# Tuning a minibinder against a YhcH/YjgK/YiaL family protein

A leucine stands out among the mostly polar residues of this binding site, offering a greasy side chain on the same strand as a cysteine and a tyrosine. Around it lie several acidic residues, a lysine and a loop proline. The target is a YhcH/YjgK/YiaL family protein from Lacticaseibacillus camelliae, possibly a single domain of it, and the binder is a helical miniprotein of 91 residues. All structures and binding effects here come from computation, and none has been measured.

Target sequence: MYYGNVQNQNHSALLPANFADCLTFMKNALTAPVTDGTTAAVNDECVAHYQCYLTKASAEATFESHLKFYDVQFMVRGDELLGIAHTDTLEPAGDYDPDRDLVTYQQPAVATGAVVLHAGDFAIVGPCDAHQPGVALGDPEEVEKIVIKVPVIIQ

Starting binder: SAAVRAAARAVAESPELRRLLLRVAAKNGIDGDHIMDNLRDTVRLYGASDSPESDRYLEVGLRIVERLVAKGSPEEREEYRRLLAAAVARQ

The predicted pose of the binder on its target:
């Protein structure tokens, strides 16, 4: 997993080249209106999903992971706590859903990590990074987020 | 208000409204399941409470759905209003 901000000049030195178009997309998205509920091509392989939703208490938010894609979780407006755990430390709540590319997890038995996403912050999570999106820092609030799906390339 | 709670519950619980909203979402490249799951959770958490705070959270959830409906055709927007009125009336 990676945690950064789109204004951080170290990104090109620390990220694999296949995320370079995502960085460019995110920088441009900060200066343009978010078009709620749409998708946009980042490049031939990567798609951005625009999301708006109400944040909620940690106890009401679910840990999840994806097998086929990395998530680039980018905050455009509002604030969110993104929970982070290794998938092998969690108990699945059900079988993998191939239609949604989704595994959900039972509430963790042990303490988990987290990062805060303010506007301009992003996180990259892979298949082994379970993440708990949508957690309120304080009272519930509406957030605007872009999630870029980057294919996991199996060699 | 009671009207906000009734509307939010109706949208979250009506299969007809869910089918319409997922159709509008799919036509517009929108993750409709995410929107509807978030509304269902908001109604589960706040739908039984009678407080200004709960009503405010339910209004956010409804506003997000109404922005989705606004991307529908004129026929889909009218169908939404008709189905919503019928679902509220059945409560």
């Amino acid at each position: 997993m990676y945690y950064g901000n789109v204004q951080n000049q170290n990104h090109s030195a620390l990220l694999p080249a296949n995320f370079a178009d995502c960085l460019t997309f995110m920088k441009n998205a900060l200066t343009a209106p978010v078009t709620d509920g749409t998708t946009a091509a980042v490049n031939d392989e990567c798609v951005a999903h625009y999301q708006c939703y109400l944040t909620k208490a940690s106890a009401e938010a679910t840990f999840e992971s994806h097998l086929k894609f990395y998530d680039v979780q980018f905050m455009v407006r509002g604030d969110e706590l993104l929970g982070i755990a290794h998938t092998d430390t969690l108990e699945p709540a059900g079988d993998y859903d191939p239609d949604r590319d989704l595994v959900t997890y039972q509430q963790p038995a042990v303490a988990t990590g987290a990062v805060v996403l303010h506007a301009g912050d992003f996180a990259i999570v892979g298949p082994c990074d379970a993440h708990q999106p949508g957690v309120a820092l304080g009272d519930p609030e509406e957030v605007e987020k872009i999630v870029i799906k980057v294919p996991v390339i199996i060699q | 208000s009671a009207a906000v709670r009734a509307a939010a519950r109706a949208v979250a619980e009506s299969p007809e409204l869910r089918r319409l909203l997922l159709r509008v979402a799919a036509k517009n490249g929108i993750d409709g399941d995410h929107i509807m799951d978030n509304l269902r959770d908001t109604v589960r958490l706040y739908g039984a409470s009678d407080s200004p705070e709960s009503d405010r959270y339910l209004e956010v959830g409804l506003r997000i759905v109404e922005r989705l409906v606004a991307k529908g055709s004129p026929e889909e927007r009218e169908e939404y209003r008709r189905l919503l009125a019928a679902a509220v009336a059945r409560q």

The binder engages mainly through its third and fourth helices. On helix 3, His34 rests on target Gln51 and Tyr53, while Asp37, Asp41 and Arg44 form salt bridges with target Arg100, Lys56 and Glu60, respectively. On helix 4, Tyr57 and Val60 cover target Leu54, Ile64 lies against target Cys52, and Arg63 and Arg67 pair with target Glu142.

All mutations are in the binder. Each variant is built on and compared with the incumbent, the best design up to that point.

## N38Y/R63Y

With N38Y/R63Y, the binder is predicted to bind much more weakly, and no reliable pose emerges. Asn38 only grazes target Tyr53 and Leu54, whereas Arg63 forms a salt bridge with target Glu142. A tyrosine at 38 may crowd the strand, and one at 63 cannot supply the positive charge. Either could be responsible, and the starting design remains the incumbent.

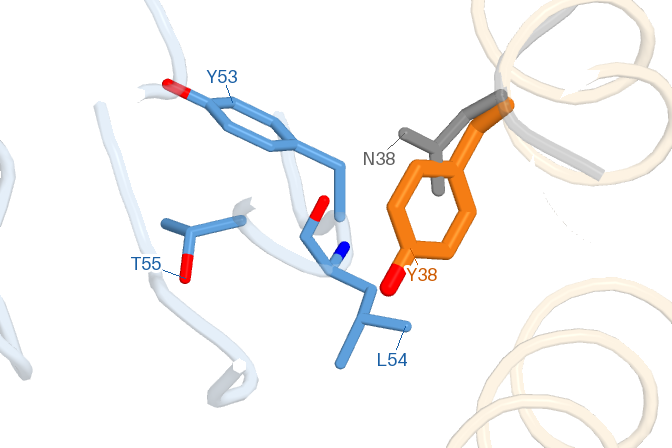
N38Y laid onto the earlier design's pose near target Tyr53, Leu54 and Thr55, with the old side chain gray, the new one orange and target residues blue. Here and below, any dashes link polar atoms that lie close in one sampled model; the text goes by what most predictions agree on, which may be fewer bonds.

## N38Q

N38Q alone is also predicted to bind far more weakly. Glutamine keeps the amide and adds just one methylene, yet the complex can no longer be modelled with confidence. The faint contacts of Asn38 with target Tyr53 and Leu54 do not explain so large an effect. The mutation is dropped.

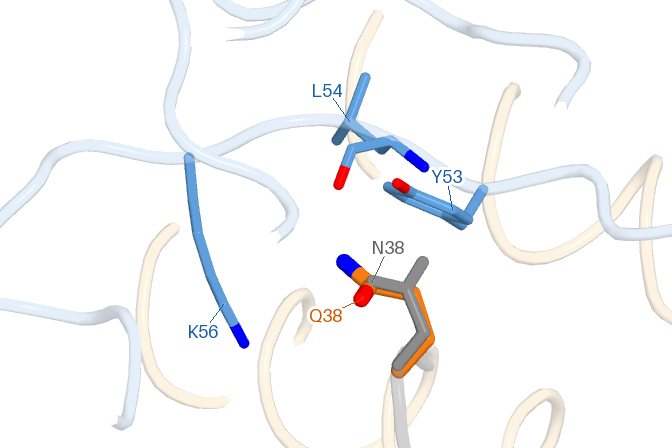
N38Q superimposed on the earlier pose, beside target Tyr53, Leu54 and Lys56.

## R44K/R63K

The R44K/R63K variant is predicted to bind much more weakly and finds no convincing placement. Binder Arg44 pairs with target Glu60, and Arg63 with target Glu142. Lysine preserves the charge, but it is shorter and lacks the flat guanidinium group that can engage both oxygens of a carboxylate. Reach or geometry may therefore matter in at least one spot. Both arginines stay.

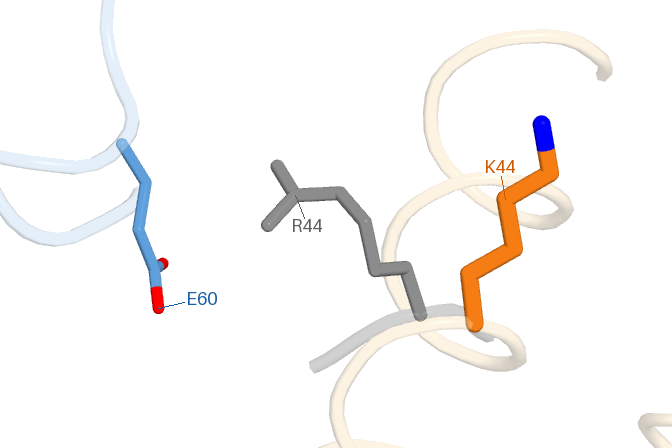
R44K shown with target Glu60.

## R44P

Far weaker binding is predicted for R44P, again without a dependable pose. Proline removes the salt bridge to target Glu60, and it has no backbone NH to continue the hydrogen bonding of helix 3. Lost charge and a distorted helix are both plausible causes, so this says little about the salt bridge itself. The incumbent is unchanged.

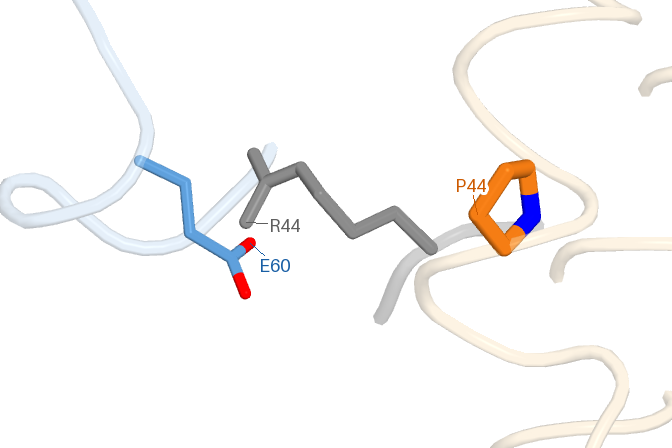
R44P alongside target Glu60.

## V60I

V60I is predicted to bind more tightly. Like the valine it replaces, binder Ile60 presses against target Leu54 and Glu142, and nearby Ile64 now reaches Glu142 as well. Isoleucine keeps the branched, nonpolar shape and adds a carbon, which may fill the space better among the present neighbours. This variant becomes the incumbent.

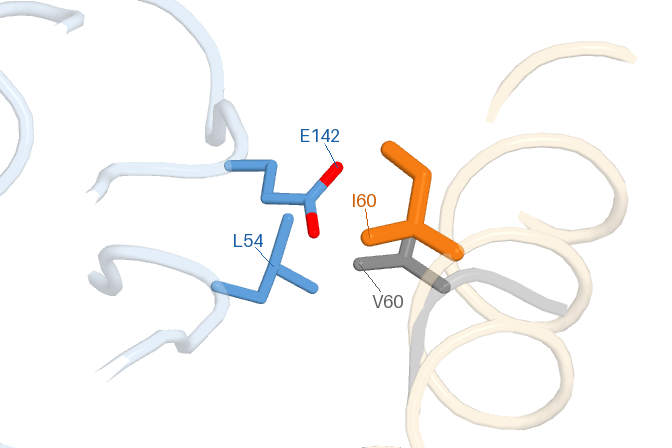
V60I with target Leu54 and Glu142.

## R67A

For R67A the prediction is much weaker binding, with no trustworthy model of the complex. Binder Arg67 forms a salt bridge with target Glu142, and alanine removes both the charge and the reach. Since alanine sits comfortably in helices, the lost interaction is a likelier cause than damage to the fold. Arg63 apparently cannot make up for it, and Arg67 is retained.

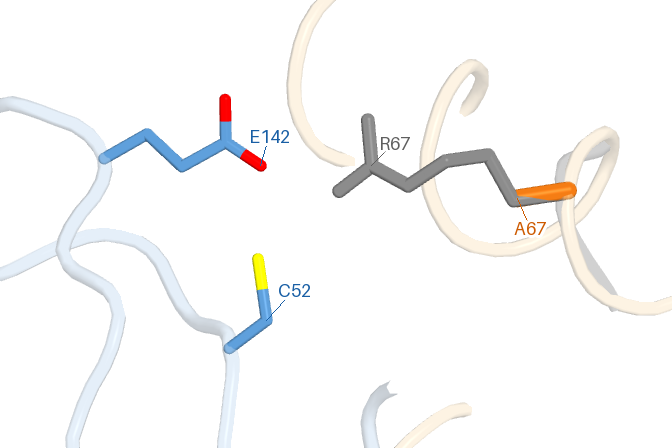
R67A placed on the earlier pose, near target Cys52 and Glu142.

## I35V/D55T

Together, I35V/D55T are predicted to bind more tightly. Binder Val35 leans on target Asp36 just as Ile35 does, and binder position 55 has no lasting target contact as either aspartate or threonine. The contacts therefore leave the gain unexplained. A smaller side chain may fit the loop better, or removing a negative charge may help near an acidic surface. Both mutations carry forward.

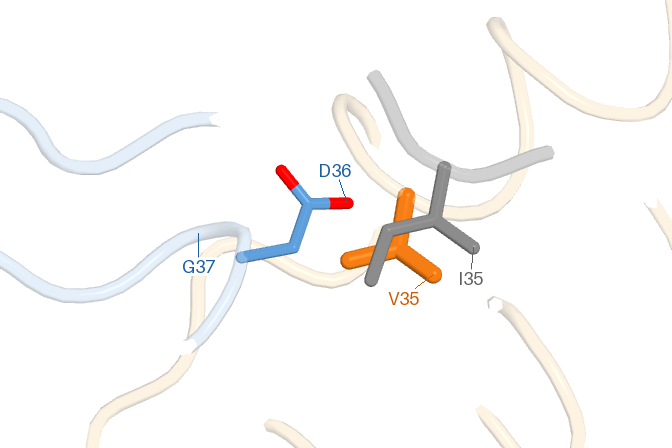
I35V next to target Asp36 and Gly37.

## L45R/I64P

L45R/I64P is predicted to bind far more weakly, and its position on the target is unresolved. In the incumbent, Leu45 lies against target Lys56 and Glu60, and Ile64 against target Cys52, Tyr53 and Glu142. Proline would give up much of that packing and probably kink helix 4. That makes it the natural suspect, although the arginine is not tested separately. Neither mutation is adopted here.

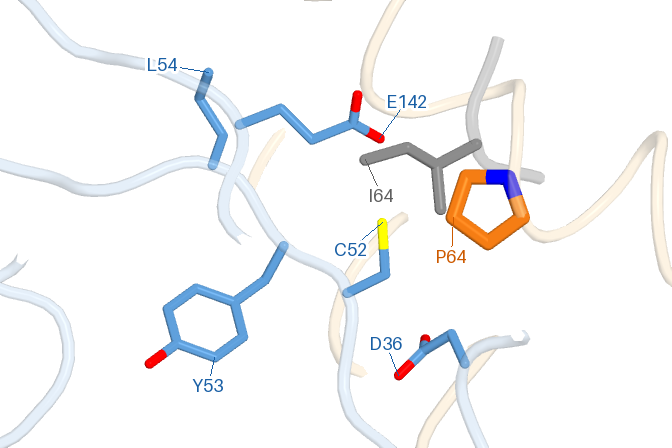
I64P among target Asp36, Cys52, Tyr53, Leu54 and Glu142.

## N38Q/T42I/L45R

The triple mutant N38Q/T42I/L45R is predicted to bind more tightly. Gln38 settles against target Tyr53, which Asn38 only brushes. Ile42 turns the marginal contact of Thr42 with target Leu54 into proper nonpolar packing. Arg45 keeps the contact of Leu45 with target Lys56, forms a salt bridge with target Glu60, and hydrogen bonds to the backbone of target Leu54 and Thr55. Arginine suits such a spot because its stem can pack while its tip donates hydrogen bonds.

The surroundings shift too. Binder Tyr46 now touches target Leu54, Val35 gains a backbone hydrogen bond with target Asp36, and Arg67 comes close to the like-charged target Arg77. Meanwhile, binder Ile60 loses target Leu54, and Ile64 loses target Tyr53 and Glu142.

All three mutations enter the incumbent, and none can be credited alone. N38Q by itself is strongly unfavorable in the starting design, so its effect seems to depend on the other residues present.

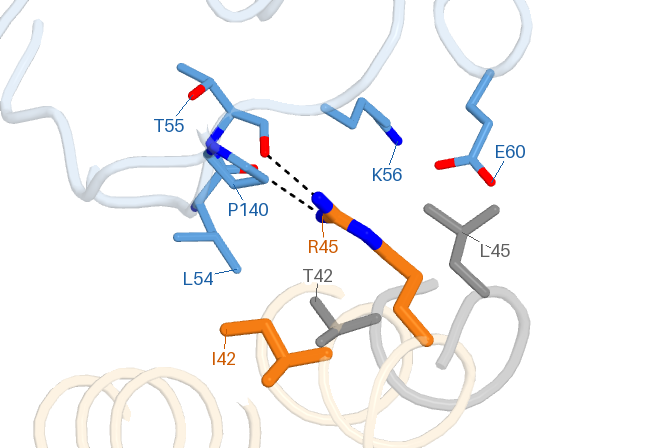
L45R and T42I with target Leu54, Thr55, Lys56, Glu60 and Pro140.

## Y57V/R63N/R67L

Binding is predicted to be much weaker with Y57V/R63N/R67L, which yields no credible complex. Valine cannot span target Leu54 and Pro140 as the Tyr57 ring does. Asn63 gives up the salt bridge to target Glu142, and Leu67 gives up those to Glu142 and Glu144. Any relief of repulsion from target Arg77 seems too small to compensate. The damage cannot be apportioned, and the incumbent stands.

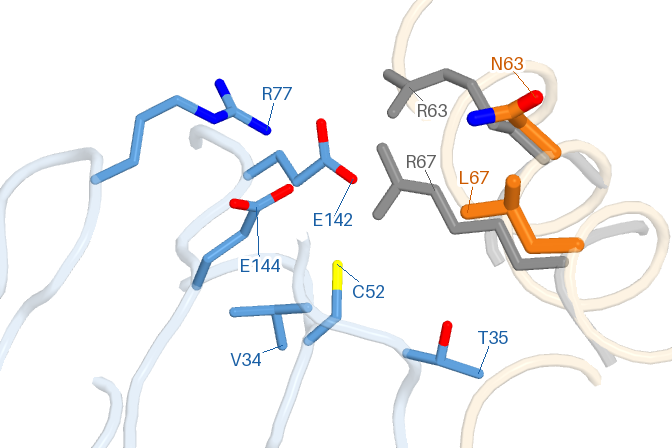
R67L and R63N overlaid on the earlier pose, with target Val34, Thr35, Cys52, Arg77, Glu142 and Glu144.

## I60V

I60V, which restores the original residue, is predicted to bind more tightly. Binder position 60 contacts target Glu142 both before and after, so the contacts offer no direct explanation. With Ile42 and Tyr46 now covering target Leu54, the extra carbon of isoleucine may have become surplus bulk. The preferred size evidently depends on context, and valine goes into the incumbent.

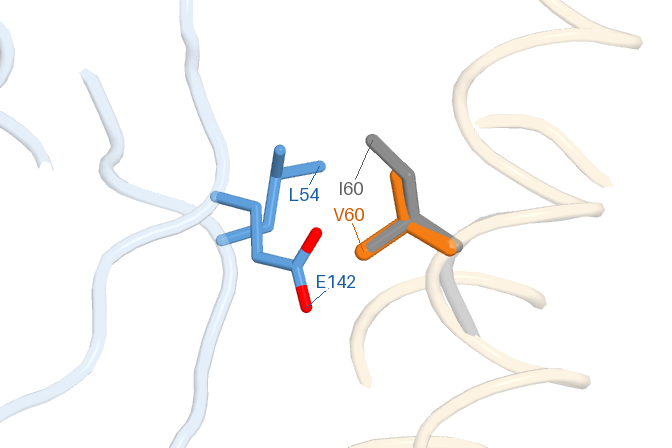
I60V beside target Leu54 and Glu142.

## Y46E

The Y46E variant is predicted to bind much more weakly, with no well-defined pose. Binder Tyr46 lays its ring on target Leu54. Glutamate offers less nonpolar surface and would be costly to shield from water against a leucine, which probably accounts for the loss. The tyrosine stays.

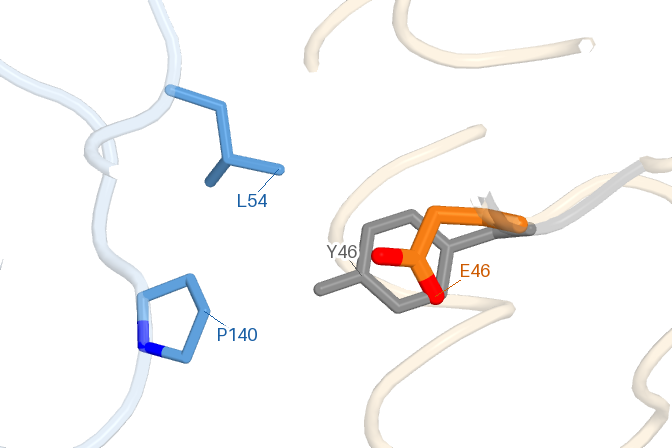
Y46E laid onto the earlier pose near target Leu54 and Pro140.

## Y57L

Y57L is likewise predicted to bind far more weakly and does not dock reliably. Binder Tyr57 rests on target Leu54 and Pro140 and hydrogen bonds to the Pro140 backbone. Leucine is hydrophobic, but has neither the flat ring nor the hydroxyl. Greasiness alone appears insufficient, though this variant cannot say which feature matters more. Tyr57 is kept.

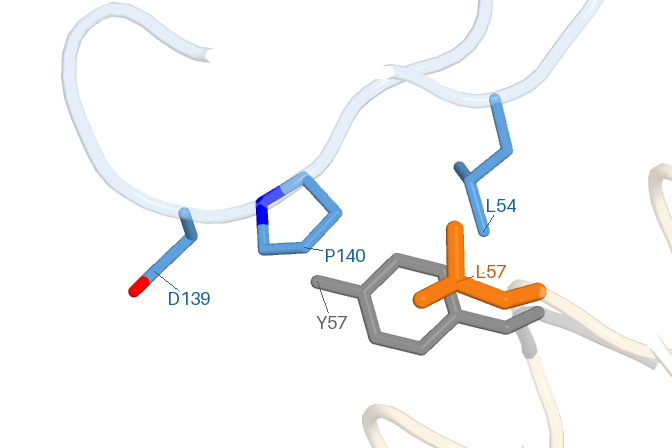
Y57L superimposed on the earlier pose, with target Leu54, Asp139 and Pro140.

## I64V

Much weaker binding is predicted for I64V, and confidence in the pose is lost. Binder Ile64 contacts target Cys52, a small and fairly nonpolar partner. Valine is one carbon shorter and may fail to reach it, or may support helix 4 less well. The effect is large for so modest a change, and the incumbent keeps isoleucine.

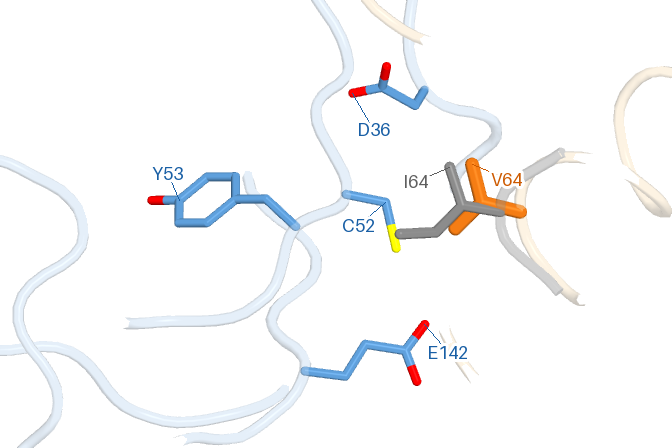
I64V placed on the earlier pose among target Asp36, Cys52, Tyr53 and Glu142.

## Q38R/Y57M/K71Y

With Q38R/Y57M/K71Y, the design is predicted to bind far more weakly and has no settled binding mode. Arginine adds length and charge where Gln38 meets target Tyr53, and tyrosine puts a rigid ring where Lys71 touches target Thr35. Met57 lacks the ring and hydroxyl used at target Leu54 and Pro140. Given the Y57L result, that loss could suffice, so the other two mutations remain hard to judge. None is kept.

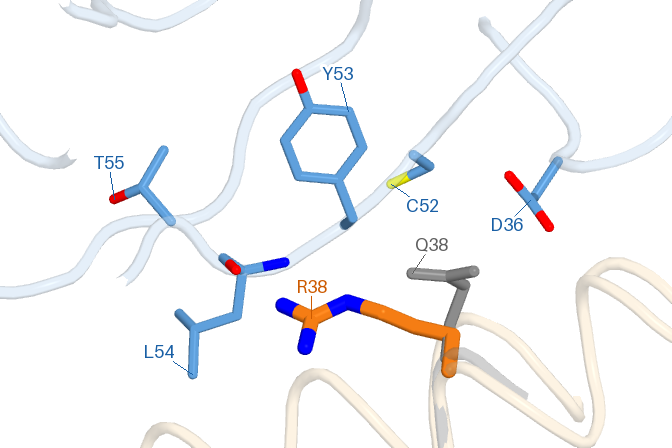
Q38R overlaid on the earlier pose near target Asp36, Cys52, Tyr53, Leu54 and Thr55.

## G29P/Y46F

G29P/Y46F is predicted to bind about as tightly as the incumbent. Binder Gly29, in a loop, scarcely meets target Gly37, whereas Pro29 makes backbone hydrogen bonds with target Thr39. Phe46 covers target Leu54 as tyrosine does, suggesting that the ring matters more than the hydroxyl here. Binder His34 picks up target Gln51, while Arg45 stops packing against Leu54. Gains and losses may cancel, and the incumbent is retained.

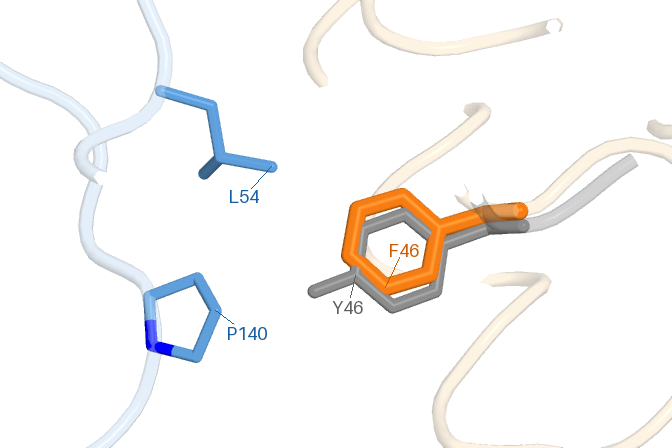
Y46F with target Leu54 and Pro140.

## The resulting design

The overall best is the incumbent produced by I60V. It differs from the start by I35V/N38Q/T42I/L45R/D55T and is predicted to bind much more tightly, with a confidently modelled interface.

Final binder: SAAVRAAARAVAESPELRRLLLRVAAKNGIDGDHVMDQLRDIVRRYGASDSPESTRYLEVGLRIVERLVAKGSPEEREEYRRLLAAAVARQ

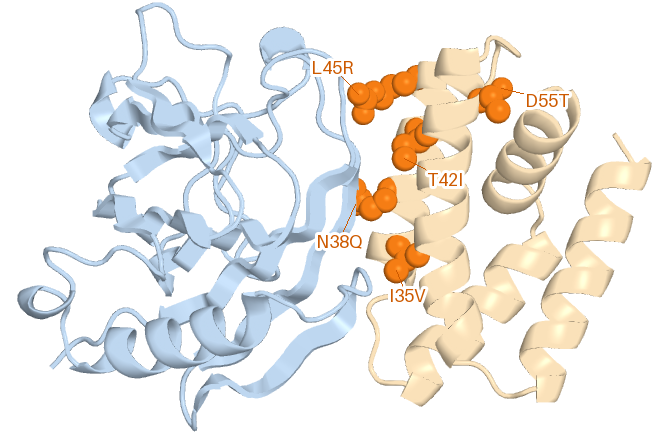
The whole final complex, with the target pale blue, the binder pale orange and side chains that differ from the start as orange spheres.

## What this target wants

The predictions favor nonpolar cover around target Leu54, supplied by binder Ile42, an aromatic ring at 46, and Tyr57, which also hydrogen bonds to the target Pro140 backbone. They favor isoleucine at 64 against target Cys52. At 60, valine is preferred once helix 3 covers the leucine.

Around this core, they favor Arg63 and Arg67 facing target Glu142, with Arg67 also reaching Glu144. Binder Val35 and Gln38 meet target Asp36 and Tyr53, Asp41 pairs with target Lys56, and Arg45 hydrogen bonds to the target backbone at Leu54 and Thr55. The salt bridges to target Glu60 are absent from the final model, so they are less certain anchors.

The predictions disfavor proline within the interface helices, an acid at 46, a nonaromatic residue at 57, a shorter side chain at 64, and removal of the charge at 67. Even conservative swaps are best judged in context, as positions 38 and 60 show.